# Mutating a minibinder against a bacterial four helix bundle protein

The target is a four helix bundle protein from bacteria.

Target sequence: MLLTLLFCRDYKEWEPLAKNTLGKQIIRSADSIGGNIAEGVGRGTSGDNKRFVRIARGSLYETQDWLRRAYSRHLLTSDQLDTLKPIIDELAPRLNSYLNSIK

Starting binder sequence: NELRERLEEQLDNLEEQYEAVSRENNRRLSEIDDIIEEADKAAKEGDEEAAELLEQYLAKFEATSDQFDEKEAIFRSAIKALSDRVDELQ

This is the structural model for those sequences.
């Protein structure tokens, strides 16, 4: 997923403490977004699809929270945030719209 | 139909349990991370007790995260298994 790929590029320069705490959490939660969306698409009913999309949405909110924490601790430069923020900001309403479109 | 409805109710309950466990885990990890940040600052100023505390809480952070990863896998597997069962009843 593009979000995870871009973050992995940025976080490699982090000090070991932050890399092993916030960094790992961001990667885990970002990967979970894509994994749960893919799981939902593979399900045979709308109800099952919705369940996994809701789980993915939770992972998205978790990713936003950890990234916000990383920025407040000066682990992300303004340029890095400017790259990541539009992707994250676009993803949330797209997930909610997708969830609402599943009948 | 009755069995399908009971299984779908179990799916709803599992989903709610997963979301609650996830929120609690996030809360716990955030608390541990706050302690880690404070201990790291003190350790960098030469506080040896803070350095020991930092090491302890880094291990706690990792263990807490690993435990949640295990729980997540179990919930996800259970949701998938029950969903497959419901699909078979259709």
């Amino acid at each position: 997923m593009l979000l995870t790929l871009l973050f992995c590029r940025d976080y490699k320069e982090w000090e070991p403490l932050a890399k092993n705490t916030l960094g790992k959490q961001i990667i885990r939660s970002a990967d979970s977004i894509g994994g749960n969306i893919a799981e939902g698409v593979g399900r045979g009913t709308s109800g099952d699809n919705k369940r996994f999309v809701r789980i993915a949405r939770g992972s998205l909110y978790e990713t936003q929270d950890w990234l916000r924490r990383a920025y407040s601790r000066h682990l992300l430069t303004s340029d890095q945030l400017d790259t990541l923020k539009p992707i994250i900001d676009e993803l949330a309403p797209r997930l909610n719209s997708y969830l609402n479109s599943i009948k | 139909n009755e069995l399908r409805e009971r299984l779908e109710e179990q799916l709803d309950n599992l989903e709610e349990q997963y979301e609650a466990v996830s929120r609690e885990n996030n809360r716990r990890l955030s608390e541990i991370d706050d302690i880690i940040e404070e201990a790291d600052k003190a350790a960098k100023e030469g506080d040896e007790e803070a350095a020991e505390l930092l090491e302890q809480y880094l291990a706690k952070f990792e263990a807490t995260s690993d435990q949640f990863d295990e729980k997540e896998a179990i919930f996800r597997s259970a949701i998938k298994a029950l969903s497959d069962r419901v699909d078979e009843l259709q």

Every structure and outcome below is a computed prediction, and none has been confirmed by experiment.

## 1. Mutant D12E

Predicted binding by the D12E mutant trails that of the starting design, which remains the incumbent, or best design so far. In binder helix 1, Asp12 forms a salt bridge with target Arg51. Glu12 keeps the charge but finds no stable partner, suggesting that its extra methylene misplaces the carboxylate. Elsewhere, binder Ser22 gains a hydrogen bond to target Glu62, while binder Asp69 loses its bridge to target Arg28.

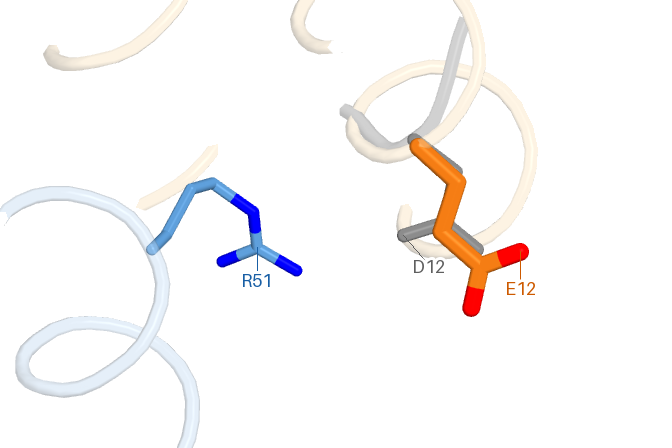
D12E beside target Arg51, with the old side chain gray, the new one orange and the target blue. Throughout, dashed lines are the polar contacts of just the one model drawn; the discussion ignores those that don't recur across predictions.

## 2. Mutant E9R+R76K

With E9R+R76K, predicted binding goes up, and both mutations enter the incumbent. Position 9 in helix 1 makes no lasting target contact before or after. In helix 2, Lys76 keeps arginine's hydrogen bond to target Asn36 but trades a salt bridge with target Glu39 for packing against target Phe52. Binder Ser22 and Asn26 gain hydrogen bonds to target Glu62, and binder Lys80 settles against target Arg43. Lysine's flexible hydrocarbon stem may suit the aromatic ring, though neither mutation is tested alone.

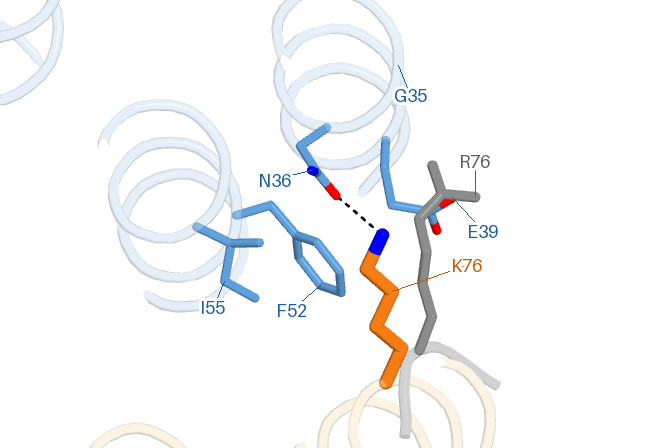
R76K among target Asn36, Glu39, Phe52 and Ile55.

## 3. Mutant E15S+F61T

The E15S+F61T mutant is predicted to bind less tightly than the incumbent. Binder Glu15 bridges to target Arg51 and Arg54, whereas the short, neutral serine only rests against Arg51. In helix 2, Phe61 lies against target Thr21 and Gln25, and threonine holds on to neither. Lost charge pairing, lost packing or both could account for the decline.

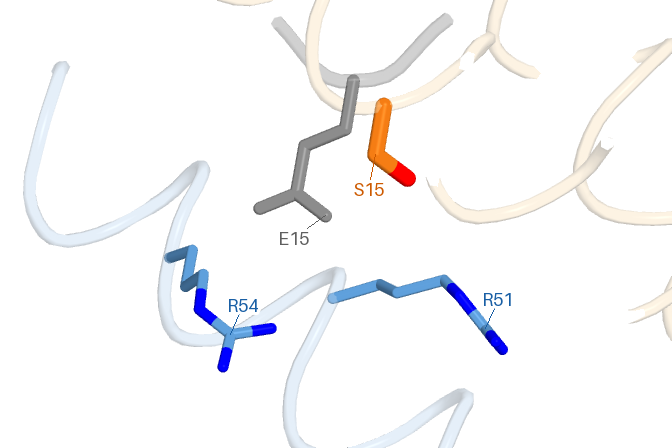
E15S with target Arg51 and Arg54.

## 4. Mutant D12E+I79W

The computed outcome of D12E+I79W is a large loss of binding. In the incumbent, Asp12 pairs with target Arg51, and Ile79 in helix 2 packs against target Phe52. The mutant cannot be placed reliably on the target, so its contacts are unknown. D12E alone was less damaging in the starting design, which hints that the bulky tryptophan adds a penalty of its own.

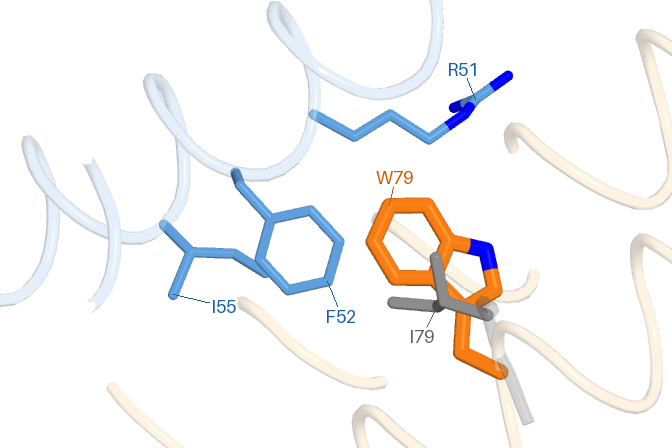
I79W laid onto the incumbent's pose, near target Arg51, Phe52 and Ile55.

## 5. Mutant K76Y+S83H

Once K76Y+S83H is introduced, binding is expected to decrease sharply. Both sites lie in helix 2, where Lys76 contacts target Asn36 and Phe52, and Ser83 hydrogen bonds to target Asp48. Rigid rings may be poor substitutes for a flexible amine and a small hydroxyl, but there is no trustworthy model of the complex to check this against.

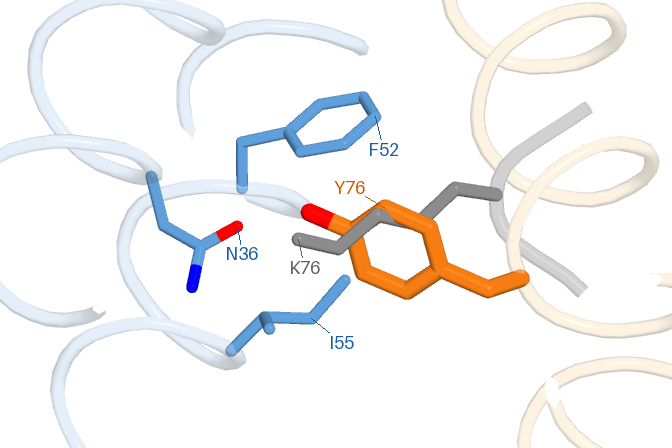
K76Y superimposed on the incumbent's pose, with target Asn36, Phe52 and Ile55.

## 6. Mutant S30E+L54W

The prediction for S30E+L54W is greatly reduced binding. Ser30 in helix 1 only grazes target Trp66 and Arg69, and Leu54 in helix 2 just brushes target Leu17. Such light contacts do not explain the loss, and the mutant's position on the target is uncertain. Both replacements are larger, so crowding is one possibility.

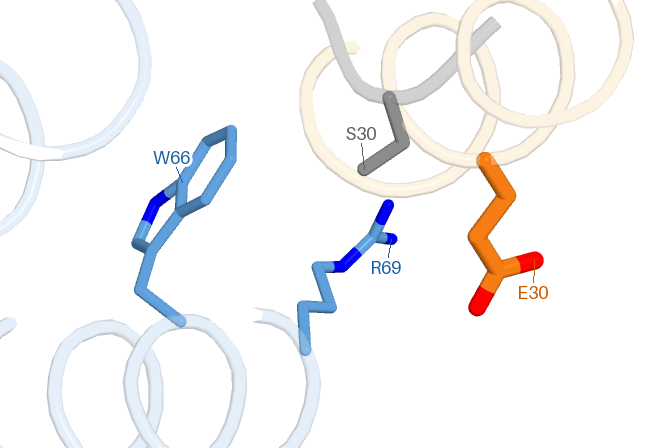
S30E next to target Trp66 and Arg69.

## 7. Mutant Y18Q+D33N

Modelled binding by Y18Q+D33N falls far behind that of the incumbent. In helix 1, Tyr18 covers target Ile55, while Asp33 touches target Leu22 and bridges to target Arg69 and Arg73. Glutamine removes the aromatic surface, and asparagine removes the charge while keeping roughly the same shape. No dependable bound arrangement emerges, and either change could be responsible.

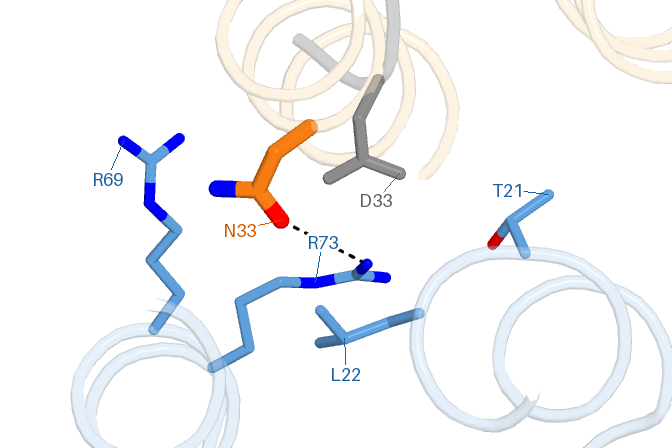
D33N among target Thr21, Leu22, Arg69 and Arg73.

## 8. Mutant E15Q+Y18F

With E15Q+Y18F, predicted binding goes down steeply. Both mutations look conservative, yet binder Gln15 lacks the charge that pairs with target Arg51 and Arg54, and binder Phe18 lacks the hydroxyl of the tyrosine that meets target Ile55. The charge is the likelier cause, given the decline with E15S+F61T. That remains an inference, since the mutations come together and the new contacts are unresolved.

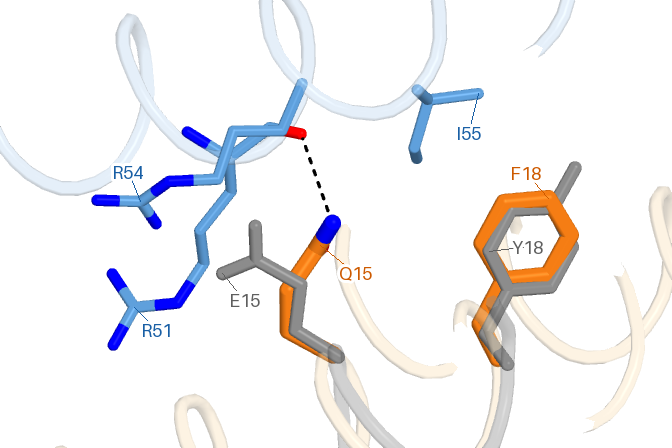
E15Q+Y18F with target Arg51, Arg54 and Ile55.

## 9. Mutant Y18E+D69E

The Y18E+D69E mutant is expected to bind far less tightly than the incumbent. Binder position 18 exchanges a ring for a carboxylate, a poor chemical match for the nonpolar target Ile55. In helix 2, Asp69 is only marginally in contact with target Arg28, and glutamate lengthens it. The mutant has no convincing placement. Every change to binder Tyr18 accompanies a large loss, but always alongside another mutation.

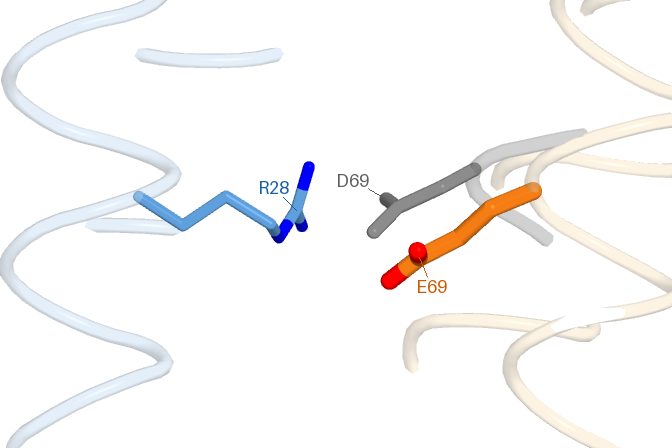
D69E overlaid on the incumbent's pose, beside target Arg28.

## 10. Mutant N26H

The predicted outcome of N26H is a gain in binding, and it joins E9R+R76K in the incumbent. In helix 1, Asn26 packs against and hydrogen bonds to target Glu62. His26 spreads across target Glu62, Asp65 and Trp66 and hydrogen bonds to Asp65. An imidazole offers both a flat face and polar nitrogens, which plausibly suits this acidic and aromatic patch.

Elsewhere, binder Phe68 gains packing with target Arg28, and binder Asp33 gains a backbone hydrogen bond with target Arg73. Binder Ser22 loses its bond to target Glu62.

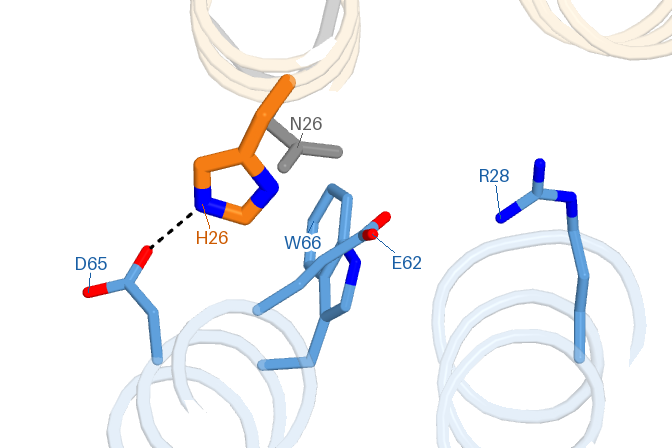
N26H with target Arg28, Glu62, Asp65 and Trp66.

## 11. Mutant D12W+D33W

With D12W+D33W in place, binding is expected to decrease relative to the incumbent. Binder Trp12 gives up the bridge to target Arg51 and finds no steady replacement. Binder Trp33 lies against target Leu17, Thr21, Leu22 and Arg73, but forfeits the bridges to Arg69 and Arg73. Binder Phe61 gains contact with target Trp66, while binder Leu58 and Phe68 lose their packing. The added nonpolar surface apparently does not repay what is lost.

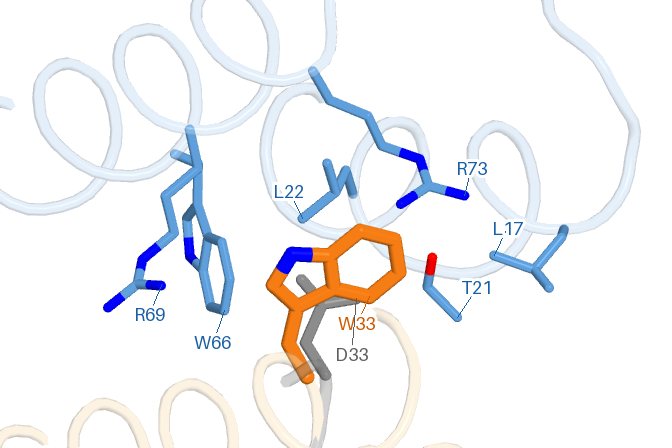
D33W among target Leu17, Thr21, Leu22, Arg69 and Arg73.

## 12. Mutant D34Y+F68Q

For D34Y+F68Q, the prediction is much weaker binding. Asp34 in helix 1 forms a salt bridge with target Arg69, and Phe68 in helix 2 leans on target Arg28. Arginine can pair with an acid or lie against a ring, and this mutant removes a partner of each kind. Its bound geometry is too uncertain to show which matters more.

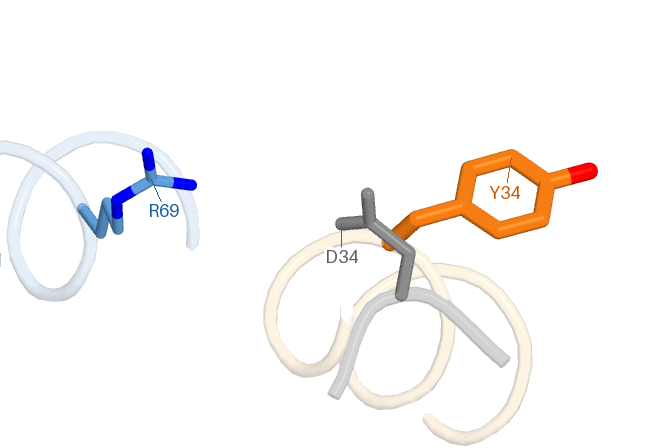
D34Y beside target Arg69.

## 13. Mutant D34W

Predicted binding by D34W trails that of the incumbent by a wide margin. Here the effect belongs to binder position 34 alone. No reliable complex is obtained, but tryptophan cannot reproduce aspartate's salt bridge to target Arg69. The missing charge, the added bulk or both may be at fault, and the same could apply to tyrosine at this site.

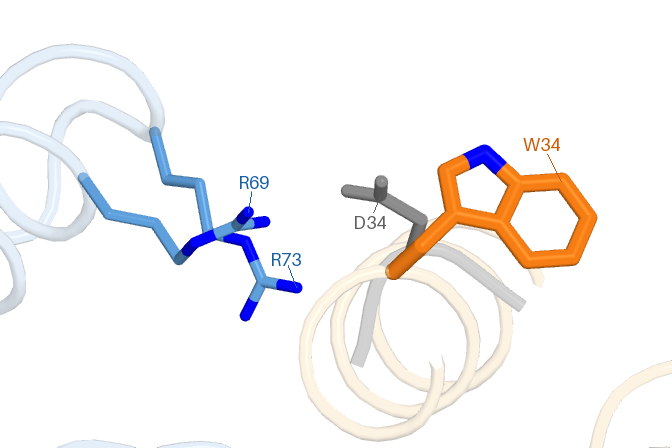
D34W laid onto the incumbent's pose, near target Arg69 and Arg73.

## 14. Mutant H26M+F61W

With H26M+F61W, computed binding drops a long way. Methionine lacks the ring of binder His26 and cannot donate its hydrogen bond to target Asp65. Tryptophan enlarges binder position 61, where phenylalanine already fits against target Thr21 and Gln25. Either could disturb the interface, and the prediction settles on no clear arrangement.

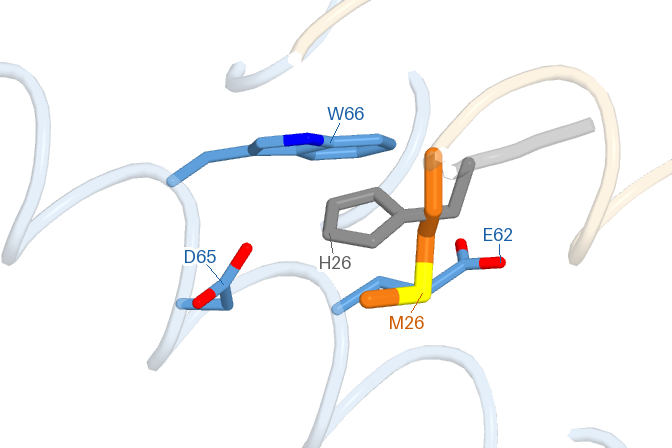
H26M with target Glu62, Asp65 and Trp66.

## 15. Mutant L11Y+D34E

The L11Y+D34E mutant is predicted to bind much less tightly than the incumbent. In helix 1, Leu11 rests against target Arg51, and Asp34 pairs with target Arg69. The mutant's contacts cannot be assigned. Glutamate preserves the charge, so perhaps side chain length matters at position 34, or perhaps tyrosine is too large for position 11.

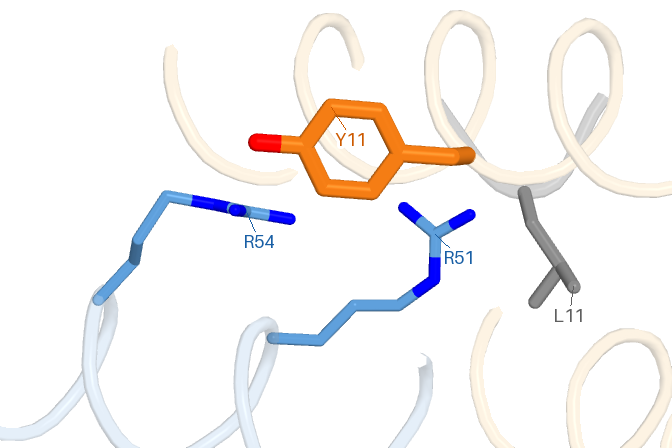
L11Y superimposed on the incumbent's pose, with target Arg51 and Arg54.

## 16. Mutant D12Y+H26W

The modelled outcome of D12Y+H26W is a severe loss of binding. Binder Tyr12 cannot form a salt bridge with target Arg51, and binder Trp26 may be too big for the patch of target Glu62, Asp65 and Trp66. Without a credible bound structure, the two effects remain conjecture, although no replacement for binder Asp12 has yet appeared in an improved mutant.

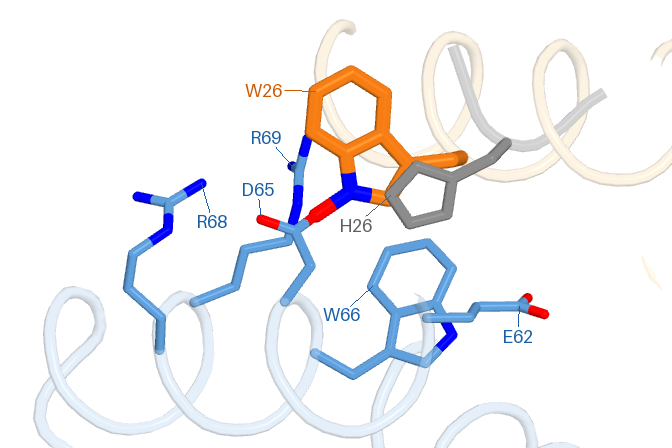
H26W among target Glu62, Asp65, Trp66, Arg68 and Arg69.

## 17. Mutant I36N+F68N

Once I36N+F68N is made, binding is expected to fall far below that of the incumbent. In helix 1, Asn36 retains isoleucine's contact with target Leu17 and adds a hydrogen bond to target Thr21. Binder Asn68 loses phenylalanine's packing against target Arg28. Among other shifts, binder Asp33 leaves target Leu22, and binder Glu37 loses its bridge to target Arg73. A new hydrogen bond need not help, since polar groups must shed water to form it, and here it seems a poor exchange for nonpolar surface.

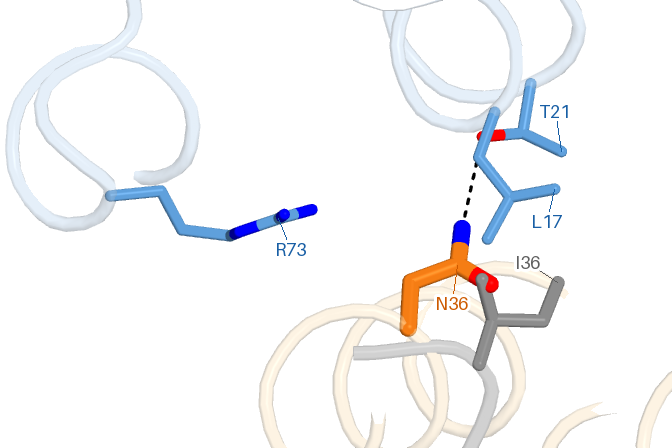
I36N with target Leu17, Thr21 and Arg73.

## 18. Mutant K80R+D87K

The prediction for K80R+D87K is enhanced binding, and both mutations pass into the incumbent. Near the end of helix 2, Asp87 sits close to the similarly charged target Asp48. Lys87 turns that encounter into a salt bridge, packs against target Thr45 and hydrogen bonds to the backbone of target Arg43. Binder Arg80 keeps lysine's bridge to target Glu39 and its contacts with target Arg43, but no longer packs against target Glu39 or Phe52.

Both new residues lie near the positive charge of target Arg43, a cost that seems tolerable. The charge reversal is the most plausible source of the gain, though it is not tested separately.

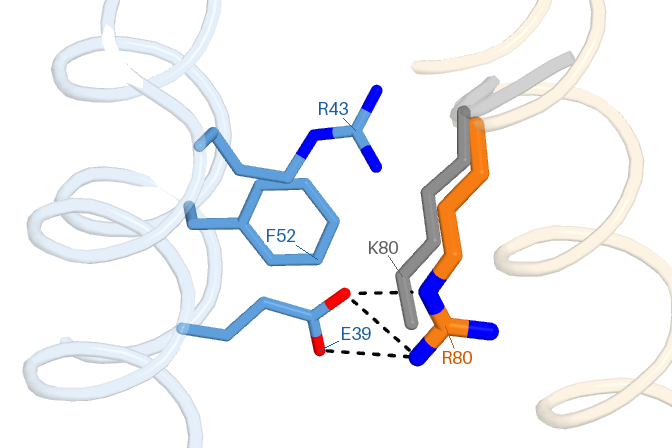
K80R beside target Glu39, Arg43 and Phe52.

## 19. Mutant D33Q

Predicted binding by D33Q resembles that of the incumbent, which keeps Asp33. Binder Gln33 still touches target Leu22 and replaces the salt bridges to target Arg69 and Arg73 with hydrogen bonds. A negative charge therefore appears dispensable here if polar contacts survive. This cautions against blaming the Y18Q+D33N result simply on lost charge.

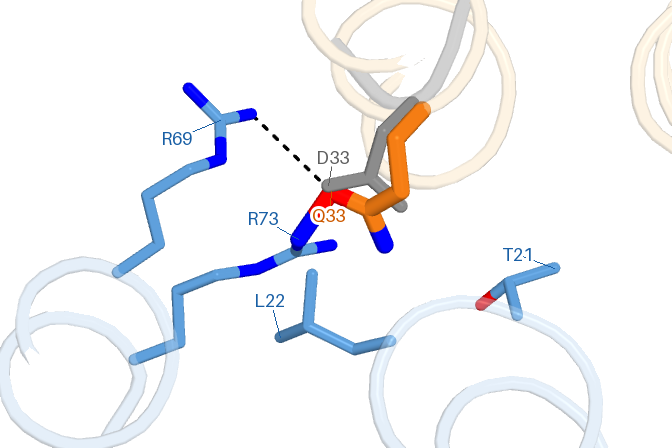
D33Q among target Thr21, Leu22, Arg69 and Arg73.

## What the target wants from a binder

The best design carries E9R+N26H+R76K+K80R+D87K. It is predicted to bind far better than the starting design, and its interface is modelled with confidence.

Final binder sequence: NELRERLERQLDNLEEQYEAVSRENHRRLSEIDDIIEEADKAAKEGDEEAAELLEQYLAKFEATSDQFDEKEAIFKSAIRALSDRVKELQ

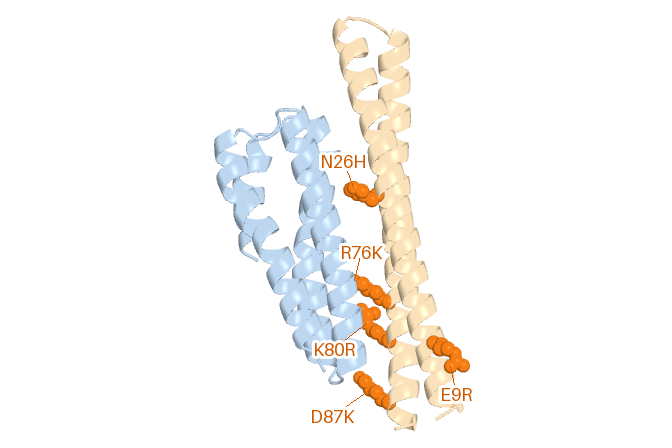
The whole final complex, with the target pale blue, the binder pale orange and the side chains that differ from the start as orange spheres.

Along binder helix 1, the predictions favor acids facing the target's arginines: Asp12 at target Arg51, Glu15 at Arg51 and Arg54, Asp34 at Arg69, and Glu37 at Arg73. Binder position 33 accepts aspartate or glutamine. At position 26, histidine is the best of the residues tried, offering a compact polar ring to target Glu62, Asp65 and Trp66.

Toward the end of helix 2, the predictions favor basic side chains: Lys76 at target Asn36 and Phe52, Arg80 at target Glu39, and Lys87 at target Asp48. Among them, binder Ser83 and Asp84 keep polar links to target Asp48 and Arg43, respectively. The favored design also retains its nonpolar packing, with Tyr18 on target Ile55, Ile36 on target Leu17, Phe61 on target Thr21 and Gln25, and Ile79 on target Phe52.

The predictions argue against lengthening binder Asp12, replacing the interface acids with large aromatics, and making the packing residues polar or bulkier. Single mutations support the preferences at binder positions 12, 26, 33 and 34, while the rest depend on paired mutations or modelled contacts and are less certain.